# A nanobody against a Pseudomonadota acetyltransferase

The starting design was a 122-residue nanobody (VHH), set against the strands and adjoining loops of an acetyltransferase from Pseudomonadota. All structures and binding outcomes described here were predicted computationally, not measured.

Target sequence: MTEPTQPNTRQAQGGEFAVKSFQELTTGELMAIYRLRQQVFIIEQNCPYPDIDESDLSARHVFNSDHSKIVAYARIVTDEFGDFHIGRVVVAATQRHQGLGQSLMKTAIGLCQDRDSQRPIIISAQSYLSSFYQALGFEATGDYYLEDNIPHMRMILAPE

Starting nanobody: EVQLQASGGGLVQAGGSLRLSCAASGSTRRFQFWAWYRQSPGKERELVAKSYGRSSYIADSVKGRFTISNDAAKNTVDLQMNSLKPEDTAVYYCNAVSYSQSPRIVRGRNVWGQGTQVTVSS

Predicted complex (target, then binder):
């Protein structure tokens, strides 16, 4: 999670975000998702890193429903123990300050809880975004680490 | 190779208590997340409790009766089981997991213990 600090609560609109498995994505959607991830995680952050990985094959992909341009995206990976990991959270720079990041995360959290409300949701967050995730109910696990000298922390949203 | 050794099982009467312990041996590797699962004959292995450090998950079927605690420095995890019921009878397995310290990789490594029998008589 690298970009959005959007503390705004958007009014719910049915179908604001699409949710698809890898197999359900069209080639156009996949291209748009990878273009957005590449633009932000590699190009803007100047971090040459293999962003596309095998987890994409089994993930649920969450993105804005307007397919003309995908500007918000997250993926949900369920690990072998049934715990959820939300990652690759991104909002395009042109869409900041509109609450889209918060809406995206609330949608992803809801999808996890609807699948299994007894399982925690795990994220790896840049430490400067901890307040954003704490407002969504995440708490630090005590696992801190660096990526390109940027502090990160593992956070969880515990089941109720 | 890392191995987990679970202990503390046995026969106990309904309403009693047991404390299971699990320790990693043969490695200095520190595991970040620890879990206890249980399995009755002919049934799926089910998650009983998992420790995420300062937070934990407890399955609804045992909430209020079981607690999990771990000591990351000693590579151990315990399961305190109180108010035991016959339906808690099972082989209990400990599990230890670490995830990559990378914001971009969901890659875990885990190891399983052999299991310890818990039998709760009525």
């Amino acid at each position: 999670m690298t970009e959005p600090t959007q503390p705004n609560t958007r009014q719910a609109q049915g179908g604001e975000f699409a949710v698809k498995s890898f197999q359900e994505l069209t080639t156009g959607e996949l291209m748009a998702i990878y273009r957005l991830r590449q633009q932000v995680f590699i190009i803007e952050q100047n971090c040459p890193y293999p962003d596309i990985d095998e987890s994409d094959l089994s993930a649920r992909h969450v993105f804005n429903s307007d397919h003309s341009k995908i500007v918000a995206y997250a993926r949900i990976v369920t690990d072998e123990f049934g715990d959820f990991h939300i990652g690759r959270v991104v909002v395009a720079a042109t869409q900041r300050h509109q609450g889209l990041g918060q809406s995206l995360m609330k949608t992803a959290i809801g999808l996890c809880q609807d699948r299994d409300s007894q399982r925690p949701i795990i994220i790896s967050a840049q430490s400067y975004l901890s307040s954003f995730y704490q407002a969504l109910g995440f708490e630090a696990t005590g696992d801190y680490y660096l990526e390109d000298n940027i502090p990160h922390m593992r956070m969880i949203l515990a089941p109720e | 190779e890392v191995q987990l050794q679970a202990s503390g099982g046995g026969l106990v009467q309904a309403g009693g208590s047991l404390r299971l312990s699990c320790a990693a041996s043969g490695s200095t590797r520190r595991f970040q997340f620890w879990a206890w699962y249980r399995q009755s004959p002919g049934k799926e292995r089910e998650l009983v409790a998992k420790s995420y450090g300062r937070s934990s998950y407890i399955a609804d079927s045992v909430k209020g009766r079981f607690t999990i605690s771990n000591d990351a420095a000693k590579n151990t995890v315990d399961l305190q089981m109180n108010s035991l019921k016959p339906e808690d009878t099972a082989v209990y397995y400990c599990n230890a997991v670490s995830y990559s310290q990378s914001p971009r990789i969901v890659r875990g490594r885990n190891v399983w213990g052999q299991g310890t029998q818990v039998t709760v008589s009525s």

Numbering runs sequentially along each chain, without an antibody scheme. The nanobody's CDR3 loop supplied most of the interface, reaching from target F81 across H85 to Y145 and E147. From CDR1, F33 rested on target I122, while CDR2 touched target D83, P120, E139 and I156.

Each mutant was compared with the parent, meaning the best design up to that point. Mutations always refer to the nanobody.

## CDR2 and the middle of CDR3

The CDR2 pair G53T and S55N scored far below the parent. S55 had hydrogen-bonded to target E139, whereas G53 had no stable contact. The mutant could not be placed on the target with confidence, so its contacts are unknown. Glycine permits backbone angles that threonine resists, which may have mattered, but neither mutation was tested alone.

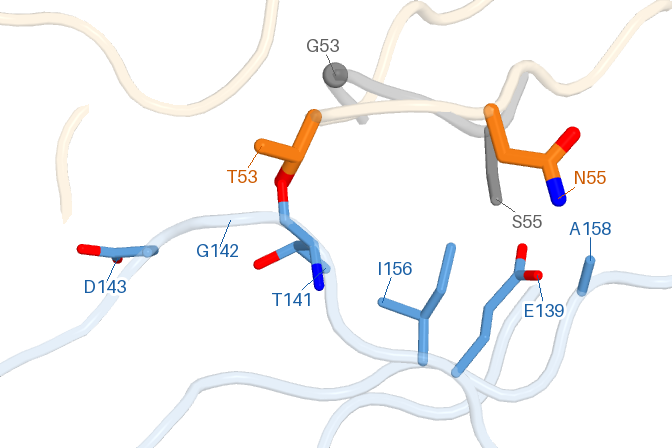
S55N and G53T laid onto the parent's pose near target E139, T141 and I156, with old side chains gray, new ones orange and target residues blue. Each close-up shows one of several predicted models, with close polar atoms joined by dashes; the text follows the consensus of the predictions, so the two can differ.

R54K in CDR2 with P103S in CDR3 was predicted to strengthen binding. Position 54 merely lost a glancing contact with target A140. P103 had packed against target E147 and H152, whereas serine formed backbone hydrogen bonds to target Y145 and E147 and a side-chain bond to E147. Its neighbor S102 also gained bonds to both. Replacing proline frees a backbone NH, a plausible source of the gain. Both mutations were carried forward.

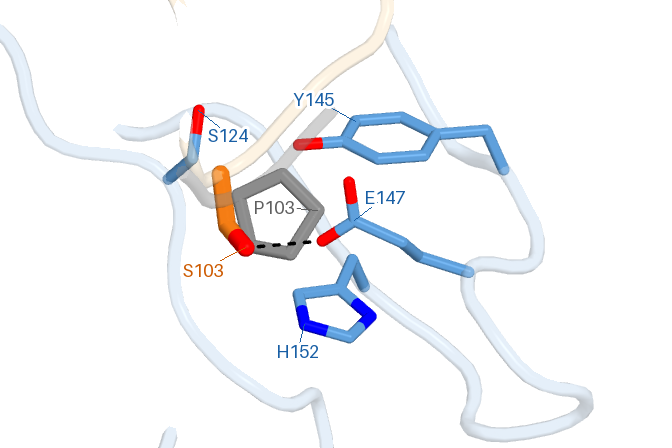
P103S beside target Y145, E147 and H152.

Q101P with S103P, both in CDR3, greatly underperformed the parent in silico. P101 still lay against target Y145 but lacked glutamine's hydrogen bond to target D143. P103 returned to its earlier packing, and the bonds from positions 102 and 103 to target Y145 and E147 disappeared. Two prolines probably left this stretch too stiff and short of donors.

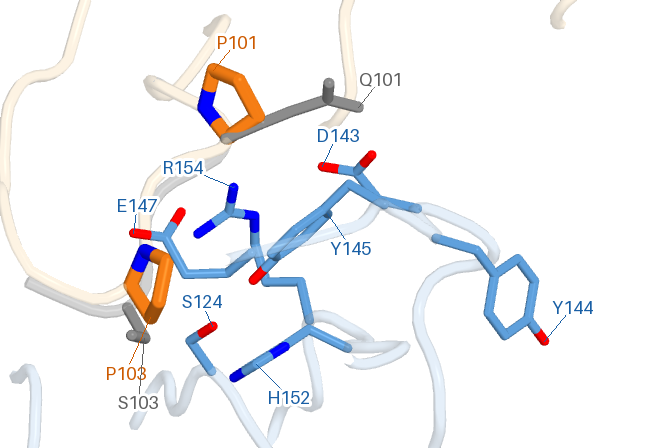
S103P and Q101P near target D143, Y145, E147 and H152.

With Q101N alone, predicted binding was improved. The shorter amide stayed against target Y145 and hydrogen-bonded to target R154 instead of D143. Nanobody residues 102 and 103 lost their backbone bonds to target Y145, but CDR1 gained contacts: R30 with the backbone of target T141, and Q32 with target R154. Removing one methylene may have let the two loops settle better together. This mutant became the parent.

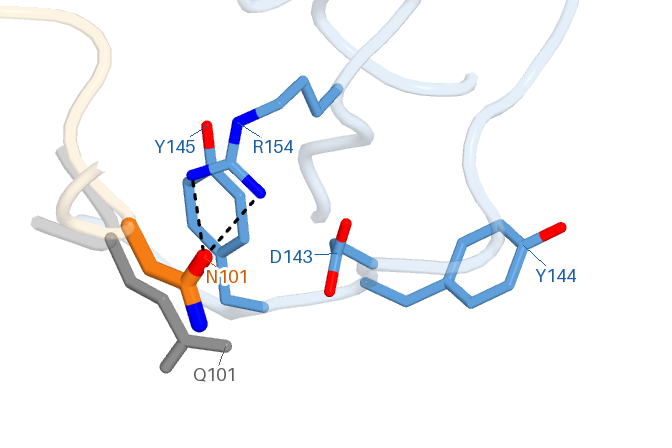
Q101N among target D143, Y145 and R154.

## CDR1 and the flanks of CDR3

Q32S in CDR1 with R107K in CDR3 was predicted to weaken binding. Serine preserved glutamine's hydrogen bond to target D143 but no longer packed against target R154. Nearby, R30 lost its salt bridge to target D143 and its bond to T141. Neither residue at 107 held a contact. The visible losses centered on CDR1, although the pair does not isolate Q32S as the cause.

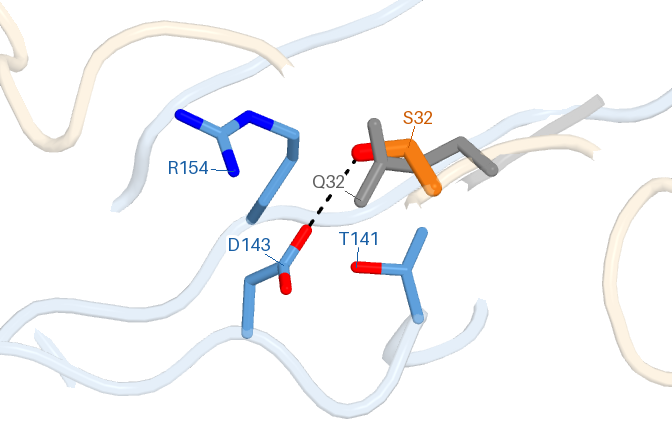
Q32S facing target T141, D143 and R154.

The mutant carrying F33I in CDR1 and K54Q in CDR2 scored above the parent. Phenylalanine had spanned target P120, I122 and I156, while isoleucine touched only I156. Position 54 brushed target E139 both before and after. Nanobody S55 regained its hydrogen bond to target E139, but Q32, Y99 and N101 lost contacts with target R154. These contacts do not readily explain the gain. Both mutations were kept.

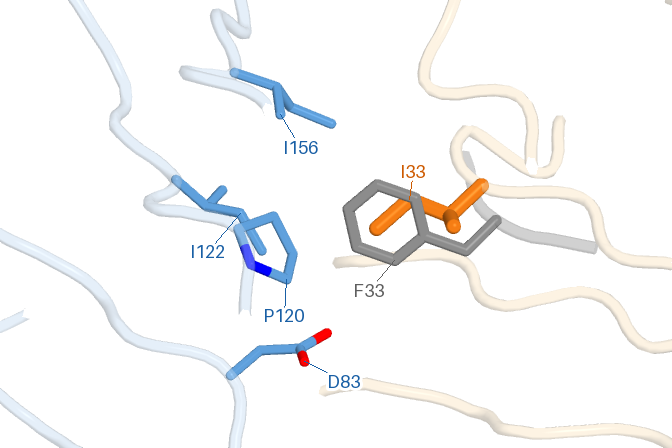
F33I next to target P120, I122 and I156.

S100D and N110L, both in CDR3, were together predicted to improve binding. Each position retained its contact: a backbone hydrogen bond from 100 to target R154, and packing of 110 against target F81. R30 also gained packing on target D143. Leucine should suit an aromatic ring better than asparagine does, and aspartate may benefit from the nearby arginine, though no salt bridge appeared. Their contributions could not be separated, and both entered the parent.

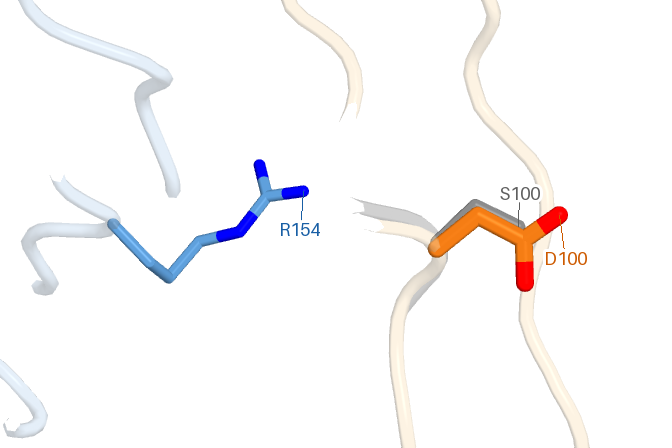
S100D beside target R154.

## CDR1 at the edge of a target strand

R30P was predicted to impair binding. Arginine had both packed against target D143 and formed a salt bridge with it, and proline retained only the packing. Nanobody Q32 also shifted its packing from target D143 toward R154. The lost charge pair and a more constrained CDR1 backbone could both have contributed.

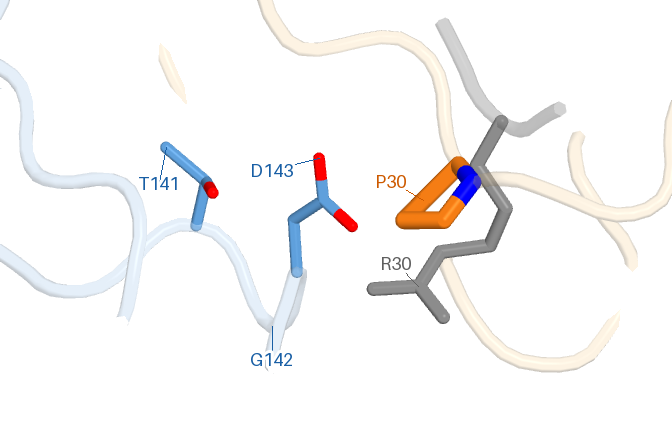
R30P near target T141, G142 and D143.

Q32R scored below the parent. Glutamine had packed on target T141 and D143 and hydrogen-bonded to the latter. Arginine bonded to the backbone of target T141 and G142 and formed a salt bridge with D143, while nanobody R30 lost its own hold on that aspartate. The two arginines seem to have competed for one partner, so the new contacts came at a cost.

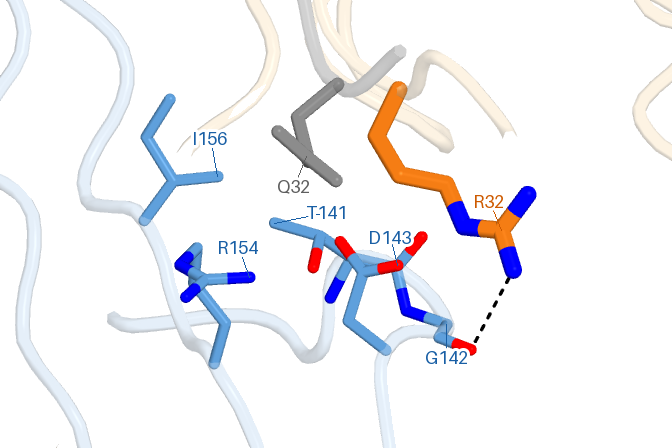
Q32R against target T141, G142 and D143.

Combining R30P with S98F in CDR3 reduced predicted binding. Proline lay against target G142 and D143 without a salt bridge, and position 98 made no lasting contact as either residue. Nanobody R29 came close to the like-charged target R154, and Y99 lost packing on target D79 and F81. With R30P already unfavorable alone, the effect of S98F remained unclear.

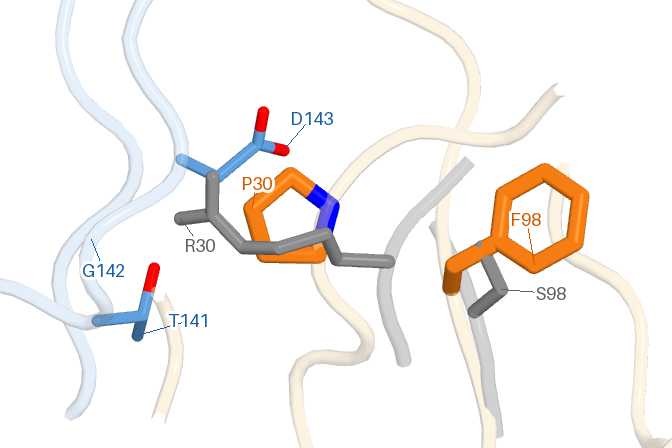
R30P and S98F, shown with target T141, G142 and D143.

R30P with the CDR2 mutation Y57K underperformed in silico. Proline again only packed on target D143. Lysine grazed target Q118, P159 and E160, where tyrosine had made no stable contact. Nanobody R29 took over the salt bridge to target D143 but also approached R154, and Y99 again lost packing on target D79 and F81. A substitute salt bridge was evidently not enough.

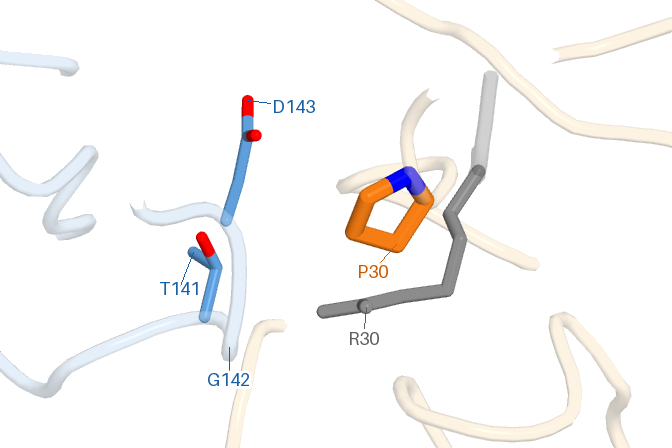
R30P alongside target T141, G142 and D143.

F31A with Q32S left predicted binding essentially unchanged. Alanine skimmed target T141, where phenylalanine had held no contact. Serine gave up glutamine's hydrogen bond to target D143 and only lightly touched T141, R154 and I156. R30 lost its salt bridge and Y99 some packing, while Q54 gained a backbone bond to target E139. The R30 salt bridge was therefore dispensable in at least this setting. The parent was retained.

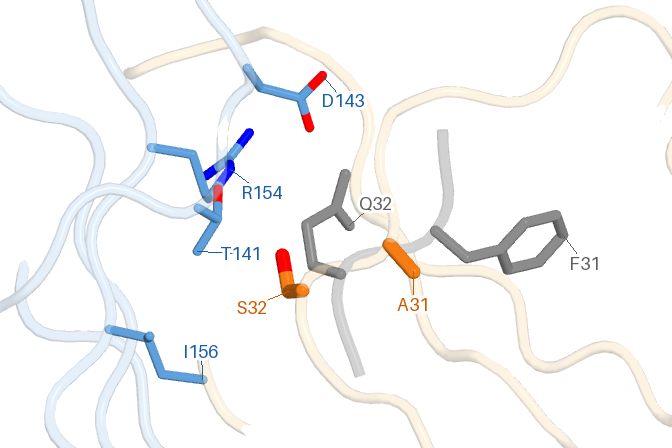
Q32S and F31A near target T141, D143, R154 and I156.

## CDR3 across the target face

V97I with R109E scored about level with the parent and was not adopted. Isoleucine packed on target F81 as valine had, and position 109 barely reached that ring with either charge. The contact at 97 appears to accept either branched hydrophobic residue, while the charge at 109 may matter little.

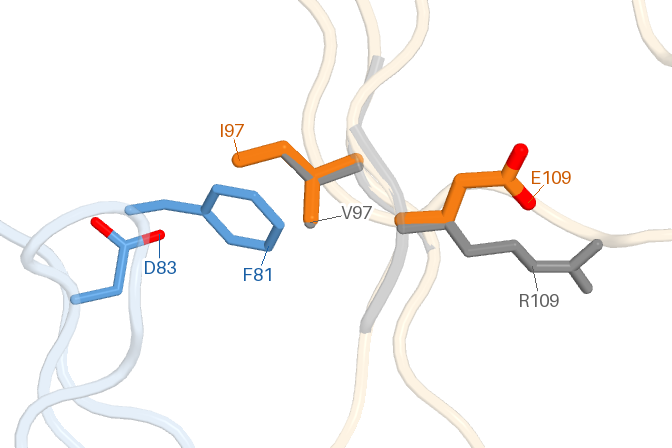
V97I and R109E beside target F81 and D83.

N101Q with S103P, restoring two starting residues, was predicted to weaken binding. Glutamine kept the packing on target Y145 and bonded to target D143, while R30 and Q32 lost contacts with that aspartate. Proline packed on target E147 and H152 in place of serine's hydrogen bonds to target R88 and E147, and S102 lost its bond to E147. This agreed with the earlier results at both positions.

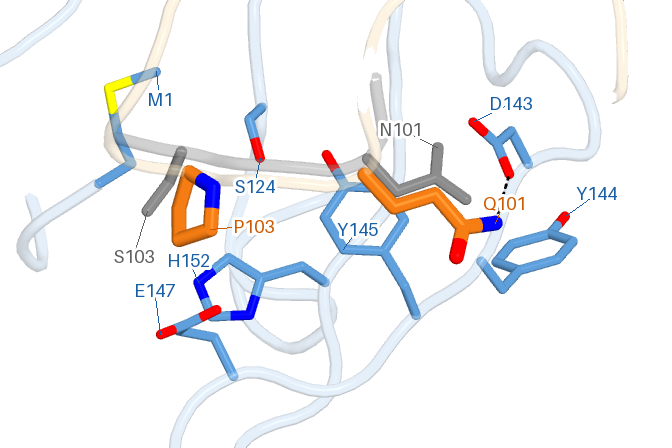
S103P and N101Q near target D143, Y145, E147 and H152.

For S55T in CDR2 with S103A, predicted binding was about unchanged, and the parent stayed. Threonine preserved the hydrogen bond to target E139 and added packing on target A158. Alanine lost serine's side-chain bond to target E147 but kept the backbone bonds to R88 and E147 and packed on H152. Set beside the proline mutants, this suggests that the backbone at 103 matters more than the hydroxyl.

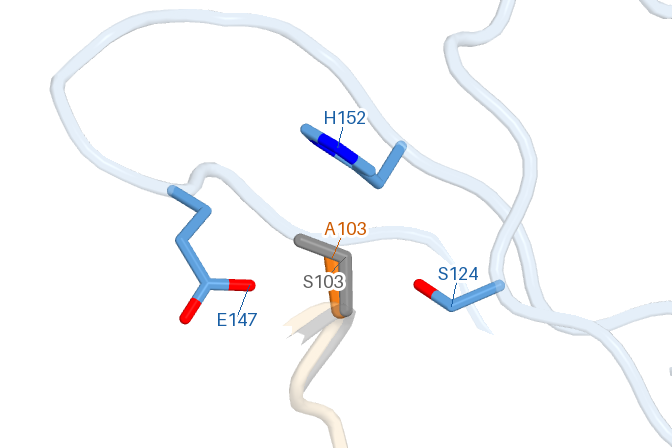
S103A beside target S124, E147 and H152.

S55P in CDR2 with R104W in CDR3 was predicted to impair binding severely. Proline exchanged the hydrogen bond to target E139 for packing on A158. Tryptophan kept arginine's backbone bond to target R88 and its packing on Y49 and E147, and also reached F41 and D51, but lost the salt bridge to target D148. The wider packing apparently did not offset the loss of two polar contacts, though either mutation could have dominated.

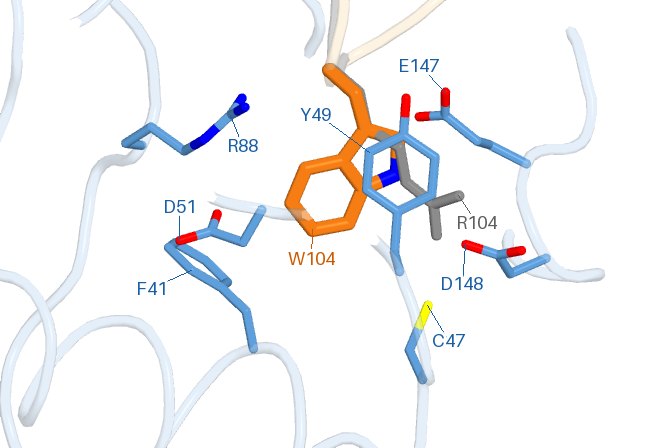
R104W among target F41, Y49, D51, R88, E147 and D148.

## The assembled interface

The best design overall was the parent formed by adding S100D and N110L. It carried F33I, R54Q, S100D, Q101N, P103S and N110L relative to the start, scored far above that design and had a confidently predicted interface.

Final nanobody: EVQLQASGGGLVQAGGSLRLSCAASGSTRRFQIWAWYRQSPGKERELVAKSYGQSSYIADSVKGRFTISNDAAKNTVDLQMNSLKPEDTAVYYCNAVSYDNSSRIVRGRLVWGQGTQVTVSS

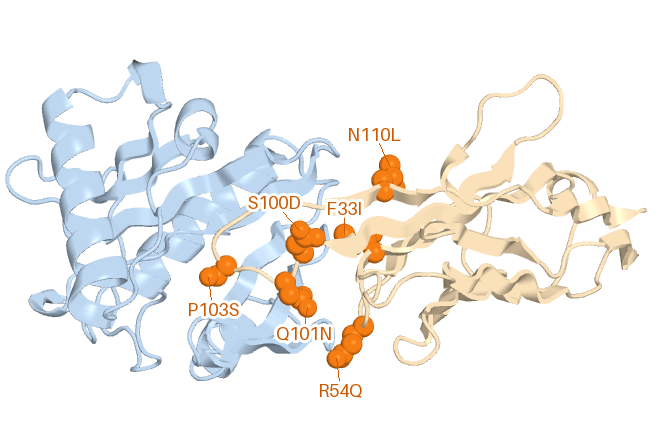
The whole final complex, with the target pale blue, the nanobody pale orange and side chains that differ from the start as orange spheres.

## What this target wants from a binder

The predictions favor an interface carried mainly by CDR3. Its polar stretch suits a backbone bond from 100 to target R154, asparagine at 101 against Y145, and serine or alanine at 103, leaving the backbone free to bond with R88 and E147. S102 adds a bond to target E147, and R104 complements target D148. Hydrophobic residues at 97 and 110 cover target F81. Y99 and V106 sit against target H85, although neither was varied.

Around this core, the predictions favor R30 and Q32 near target D143, and accommodate isoleucine at 33 against target I156. A small hydroxyl side chain at 55 suits target E139, beside the unvaried Y52 on target P120 and I156.

They argue against proline at 30 or 103 and arginine at 32. The pairs G53T/S55N, Q101P/S103P and S55P/R104W are most clearly to be avoided, although their individual mutations cannot be blamed separately for the large predicted losses.